# Mutating an antibody Fv against a NifU domain protein

The target was the NIF system FeS cluster assembly NifU N-terminal domain-containing protein from Alphaproteobacteria.

Target sequence: MNDPLYQAEILELAKQGRSIGRLESPTVSARVDNPICGDRITVDLAITEDRITDVGAKVQGCALCQAAAAIIAIESIGTDVDQLTRVRDSVAAYLAGTTAEAALPWTRLANFAPVRDARSRHDCVLLPFKAAANAVATLETVNS

Starting VH and VL, each numbered sequentially: VH: QITLKESGPTLVKPTQTLTLTCTFSGFSLDDDSVVVSWIRQPPGKALEWLASIGAYDLKDYNPSLKSRLTVTKDTSKNQVVLTMTNMDPVDTATYYCARERLGSFDYWGQGTLVTVSS VL: DIQMTQSPSSLSTSVGDRVTITCRASQDITDELAWYQQKPGKAPKLLIYDATNLQSGVASRFSGSGSGTDFTFTISSLQPEDVATYFCQQDYTNVTTFGQGTKLEIK

In silico complex, binder last:
């Protein structure tokens, strides 16, 4: 399969995303369904002193969704919880074409460059970032 | 109409390798939202998930059996193939292939009983 | 692995009776549980997904409830064709597991 959306780096990340696994005792979790594309993603976060210490996920969806989950699991450990909301917004703007690659907070996100021309796939890529940001939002509710 | 059907040997000797084929119709594994899974049921016992394969050769294996299992697909034939090495009498079971969507198995093959004995 | 424990292991009751079967998960699985019916010599049939949602084409006398660790499957009025083994399945983790089953018979 040589689809321009599914180049080797994306498929390798998707294999990693499929193997993340759920956290036994997450601090927060969120699930997001996309009934249009049939995807479901759950993101678990372990958080200590507003820092992400571990990430879990279960991805029931396409290879793009799985690759996005892997990037979150690789890049978010050690960052502050507010980073995930900023990453979600940055990916959305990048896919929409309103920001350049240099504005991306994580260089691995550039692997989604081919998706910019595939508007029907934007929501699949965004789903894990939405789940992660929703999990962070749950933490703010609990702390308020 | 969605159908799945298992085929392969019904009798296997200990230590041999089992190869089962699932032939399906009415859906495609190019559809990112579906997965084909192998599940077995020893006589009178609970179902046990073995392996799954989806789009782009994305695969999962039951960790307790992973060293013995290989799952592959041929999308041009609408087939999924399970290989299980070093068969033992405790592996005697009915083997099913099933379609998985959102974590549930909505369509099943009729199953094939595989007996492992000398 | 998440263990799924069903109760009772078998049940004998009359046509028209309400049937209740329970499933307990060894950890919190939210609502990520399905119920299946398996008649003798046949493949399983999906009845309920996500703990409460009736699969398309399944009779409305079947229902599911619960979340977390404790789940209940109910047949509101038992019919003769409902003689089968019923079991639950968790899909919370990538290693899906099944309950041992509850054999339902009619007196």

All structures and effects on binding described here were computed, and none was tested experimentally.

## Round 1: VH L58R and VL D50Q

With VH L58R and VL D50Q, the binder was predicted to greatly underperform the starting design, which remained the incumbent. VH L58 had rested against target A14, K15 and R18, and VL D50 had formed a salt bridge with target R40. No reliable complex emerged, plausibly because arginine met like charges while glutamine gave up the bridge.

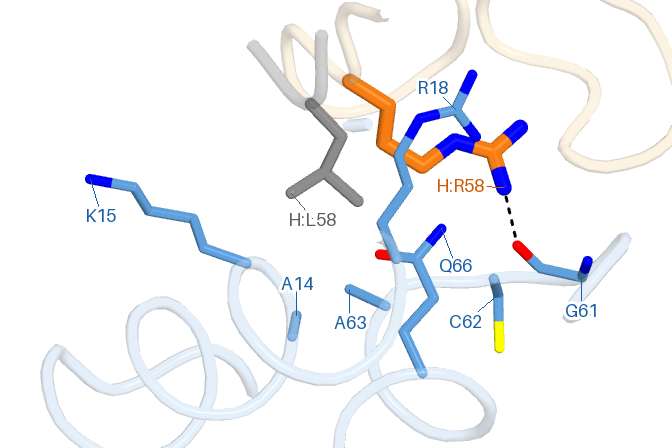
VH L58R near target A14, K15 and R18, with the old side chain gray, the new one orange and target residues blue. Here and below, any dashes link polar atoms that lie close in one sampled model; the text counts only contacts that most of the models share.

## Round 2: VH K59E and VH L102R

VH K59E and VH L102R seemed to leave predicted affinity higher, and both were carried forward. The arginine kept the backbone hydrogen bond to target Q60 and added packing and hydrogen bonding with target G38, perhaps outweighing repulsion from nearby target R40. VH residue 59 only grazed target R18 before and after, while VH D60 lost its salt bridge to that residue.

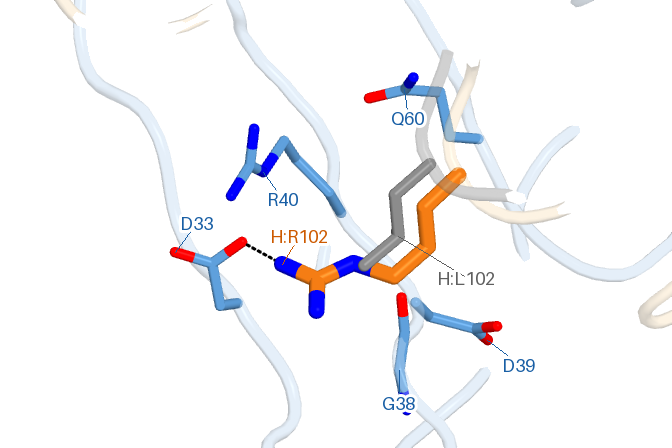
VH L102R near target G38, R40 and Q60.

## Round 3: VH Y56F and VL D50S

The VH Y56F and VL D50S variant's modelled affinity sank below the incumbent's. Phenylalanine preserved packing against target Y6 and L11 and also reached A63. Serine, however, scarcely contacted target R40, making the lost salt bridge the likelier cause.

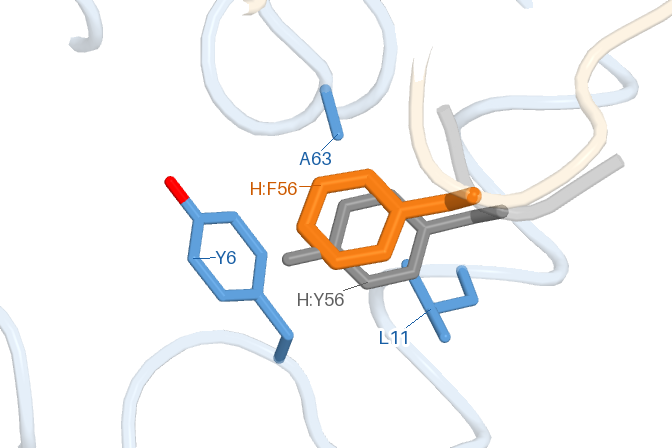
VH Y56F near target Y6, L11 and A63.

## Round 4: VL D50Y and VL Y92E

VL D50Y and VL Y92E sharply weakened predicted binding, and the Fv could not be placed with confidence. VL Y92 had packed against and hydrogen-bonded to target R22. Losing that ring, the VL D50 charge facing target R40, or both could have been responsible.

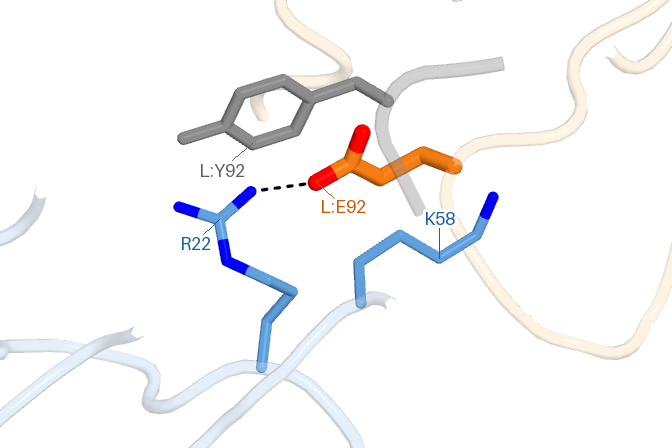
VL Y92E near target R22 and K58.

## Round 5: VH Y56N and VH G103L

Applied to the incumbent, VH Y56N and VH G103L were computed to be binding-neutral and were not retained. Asparagine still lay against target Y6 and L11. The leucine in CDR-H3 added packing with target R40 and Q60 and a backbone hydrogen bond to the latter, but VH R102 lost its bond to target G38. Gains and losses may have cancelled.

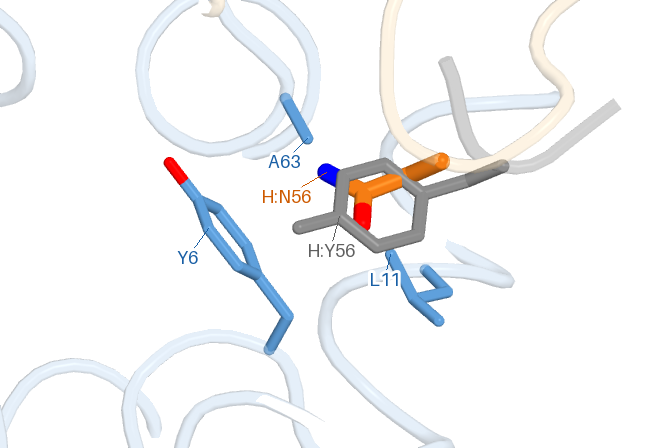
VH Y56N near target Y6, L11 and A63.

## Round 6: VH R102K and VL E32D

With VH R102K and VL E32D, the design ranked below the incumbent in predicted binding. Both mutations conserved charge, and the shorter VL acid still paired with target R31. Lysine packed against target G38 and R40 but lacked arginine's hydrogen bond to the G38 backbone, so it may have kept the repulsion with less compensation.

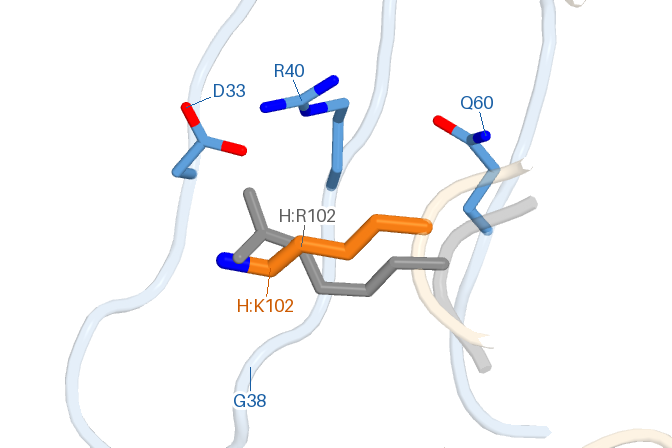
VH R102K near target G38, R40 and Q60.

## Round 7: VH D32M and VL D50K

When VH D32M and VL D50K were assessed, the binder was predicted to fall far short of the incumbent, with no dependable binding geometry. VH D32 had hydrogen-bonded to target Y6, touched C62 and formed a salt bridge with R121. Methionine presumably could not replace those polar interactions, while lysine brought a positive charge to the position facing target R40.

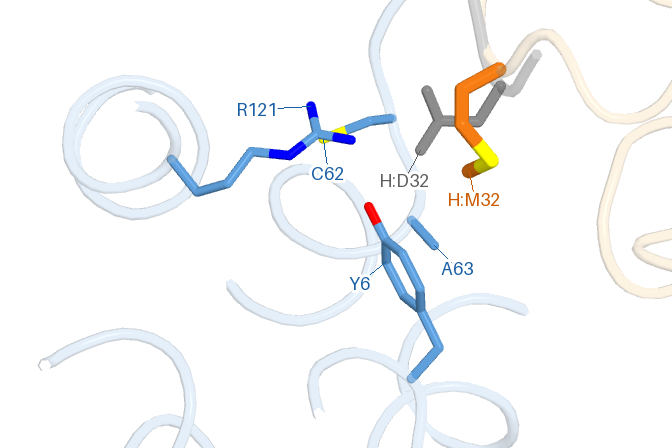
VH D32M near target Y6, C62 and R121.

## Round 8: VH D32I and VL D50E

VH D32I and VL D50E appeared to leave computed affinity much lower, again without a reliable complex. Because VL position 50 stayed acidic, suspicion fell on the loss of the aspartate facing target R121, although the longer glutamate might also have fitted poorly.

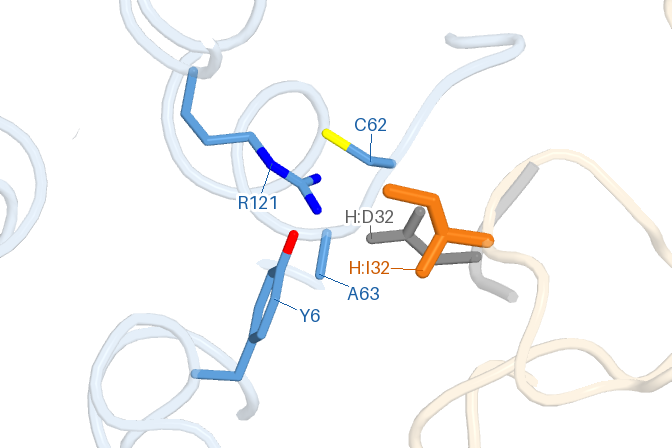
VH D32I near target Y6, C62 and R121.

## Round 9: VH S52R and VL Y92F

The VH S52R and VL Y92F variant's expected affinity stayed about level, and the incumbent stood. Phenylalanine retained the packing and backbone hydrogen bond with target R22, suggesting that the tyrosine hydroxyl was dispensable. VH S52 had merely brushed target R18; arginine found no lasting partner, and VH L58 lost contact with target A14.

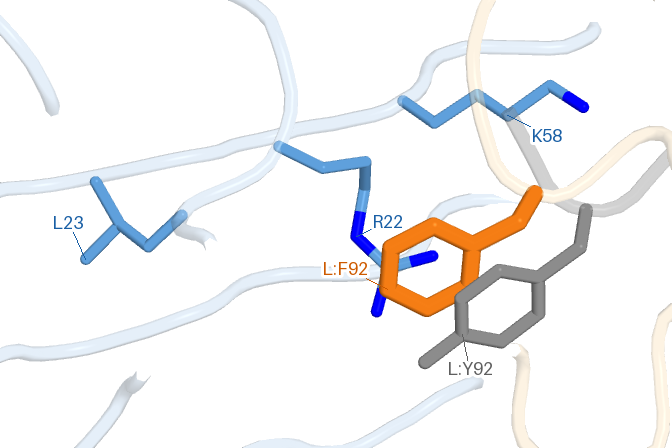
VL Y92F near target R22, L23 and K58.

## Round 10: VL T30E and VL E32N

VL T30E and VL E32N had essentially no effect on predicted binding and were set aside. Asparagine reduced the salt bridge with target R31 to a hydrogen bond, while the previously unengaged VL position 30 now paired with target R22. VL D91 also gained a salt bridge to target K58, and VH R102 packed against target R40. The interactions appeared redistributed without net benefit.

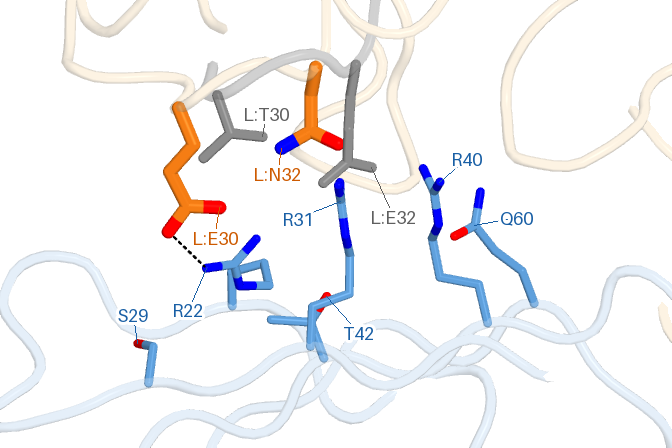
VL E32N and VL T30E near target R22, R31 and R40.

## Round 11: VH Y56N and VL Y92S

Applied to the incumbent, VH Y56N and VL Y92S strongly disfavored modelled binding and left no trustworthy pose. The same asparagine had been tolerated in round 5, albeit with a different partner mutation. The likelier cause was therefore removal of the VL ring that lay against target R22, which phenylalanine had preserved in round 9.

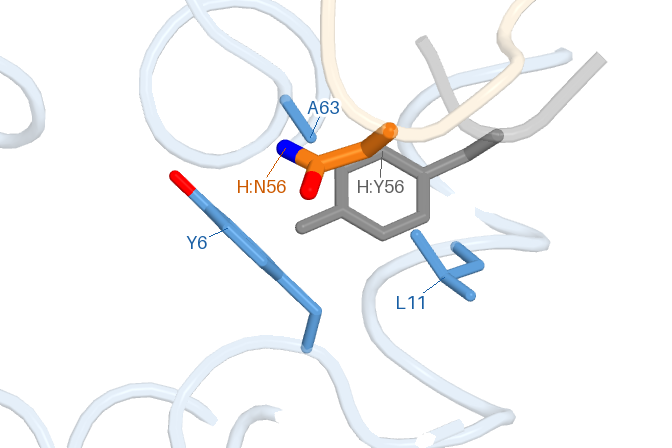
VH Y56N beside target Y6, L11 and A63.

## Round 12: VL D31E and VL E32S

With VL D31E and VL E32S, the design was predicted to rank below the incumbent as a binder. The original CDR-L1 acids had formed salt bridges with target R31, and neither replacement held a stable contact. Keeping a negative charge at VL position 31 was apparently insufficient in this pairing.

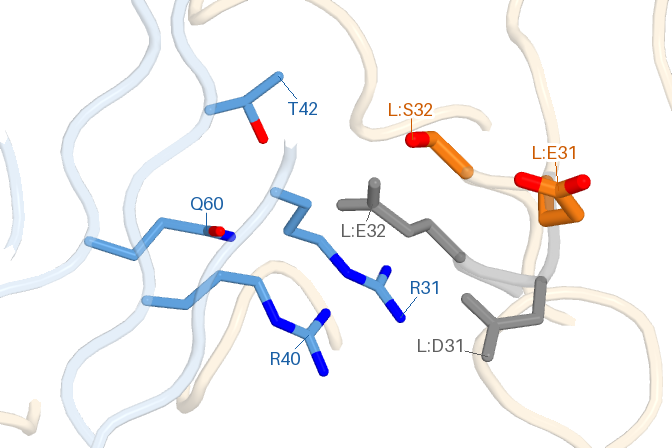
VL E32S and VL D31E near target R31 and R40.

## Round 13: VH G54F and VH R102M

Assessed with VH G54F and VH R102M, the binder was predicted to greatly outperform the incumbent and replaced it. Phenylalanine packed against target R18, where glycine had offered no steady contact. Methionine lay against target D33, G38 and R40, exchanging arginine's hydrogen bonds for a backbone bond to target R40 and removing the like-charge encounter.

Elsewhere, VH S33 bonded to the backbone of target C37, VH Y56 reached target M1, and VH D60 recovered its bridge with target R18. Added packing and relieved repulsion probably helped, but neither mutation was tested alone.

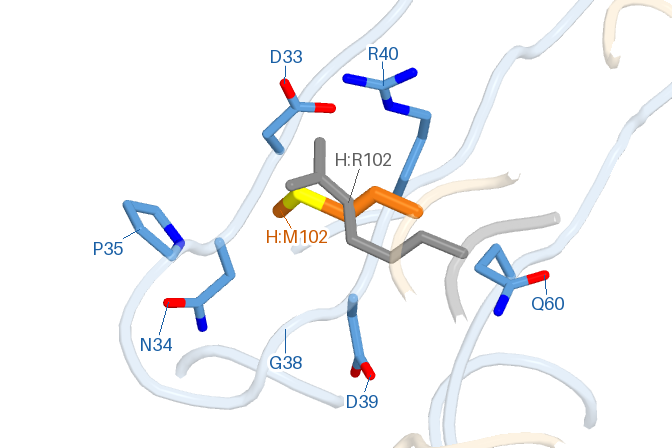
VH R102M near target D33, P35, G38 and R40.

## Round 14: VH V35I and VL D91S

VH V35I and VL D91S seemed to leave computed affinity higher, and both entered the incumbent. Their own contacts did not explain this: VH position 35 still had no stable target partner, and serine kept aspartate's backbone hydrogen bond to target K58. The benefit may have been indirect, as VL E32 gained a salt bridge with target R40 and VL T93 a backbone bond to target K58.

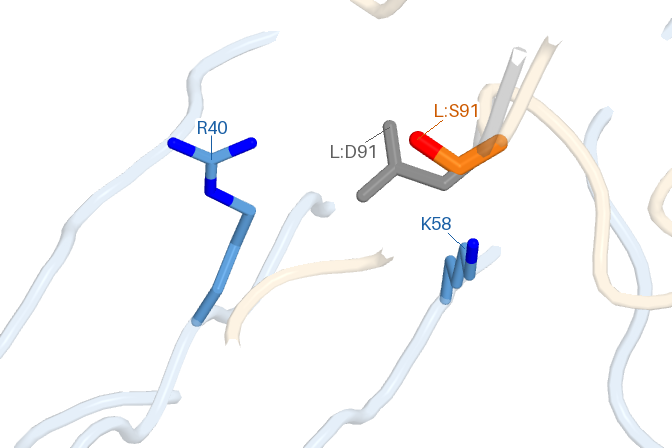
VL D91S near target R40 and K58.

## Round 15: VH Y56T and VH E100L

The VH Y56T and VH E100L variant's predicted affinity fell below the incumbent's. Tyrosine had covered target M1, Y6 and L11 and hydrogen-bonded to D3, whereas threonine reached only target Y6 and A63. Leucine forfeited glutamate's hydrogen bond to target Q60, and VL T93 lost its bond to target K58. A new backbone bond from VH G103 to target Q60 apparently did not compensate.

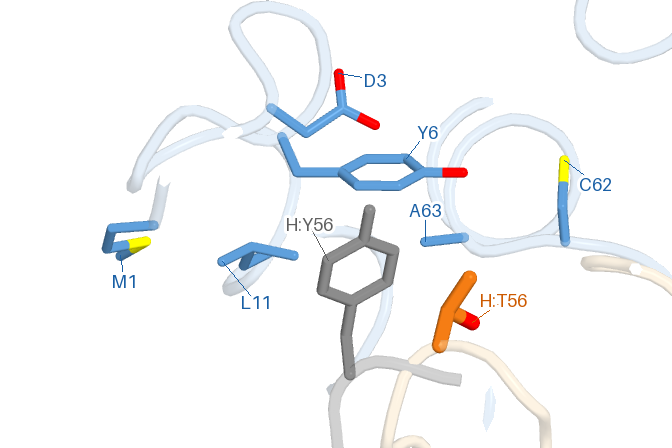
VH Y56T near target M1, D3, Y6 and L11.

## The design with VH V35I, G54F, K59E, L102M and VL D91S

The best design overall came from round 14 and was predicted to bind far better than the start.

Final sequences: VH: QITLKESGPTLVKPTQTLTLTCTFSGFSLDDDSVIVSWIRQPPGKALEWLASIFAYDLEDYNPSLKSRLTVTKDTSKNQVVLTMTNMDPVDTATYYCARERMGSFDYWGQGTLVTVSS VL: DIQMTQSPSSLSTSVGDRVTITCRASQDITDELAWYQQKPGKAPKLLIYDATNLQSGVASRFSGSGSGTDFTFTISSLQPEDVATYFCQQSYTNVTTFGQGTKLEIK

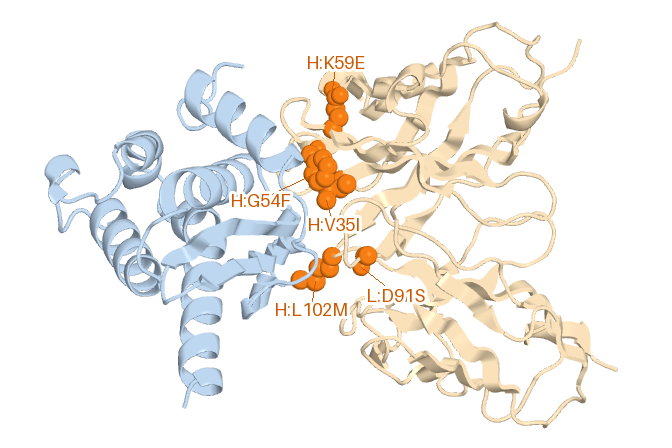
The whole final complex, with the target pale blue, the binder pale orange and side chains differing from the start as orange spheres.

Because mutations came in pairs, preferences at single positions remained inferences. The predictions favored acids facing the target's arginines: VH D32 at R121, VH D60 at R18, VL D31 and E32 at R31, and VL E32 and D50 at R40. They also favored aromatic rings at VH 54 against target R18, at VL 92 against target R22, and at VH 56 against the target's N-terminal residues, although asparagine was once tolerated there. In CDR-H3, the preferred arrangement had uncharged, flexible VH M102 against target D33, P35, G38 and R40, with VH E100 hydrogen-bonding to target Q60.

The predictions argued against replacing VL D50, placing hydrophobic residues at VH 32, removing the ring at VL 92, or choosing positive over nonpolar side chains at VH 58 and 102, beside the target's own basic residues.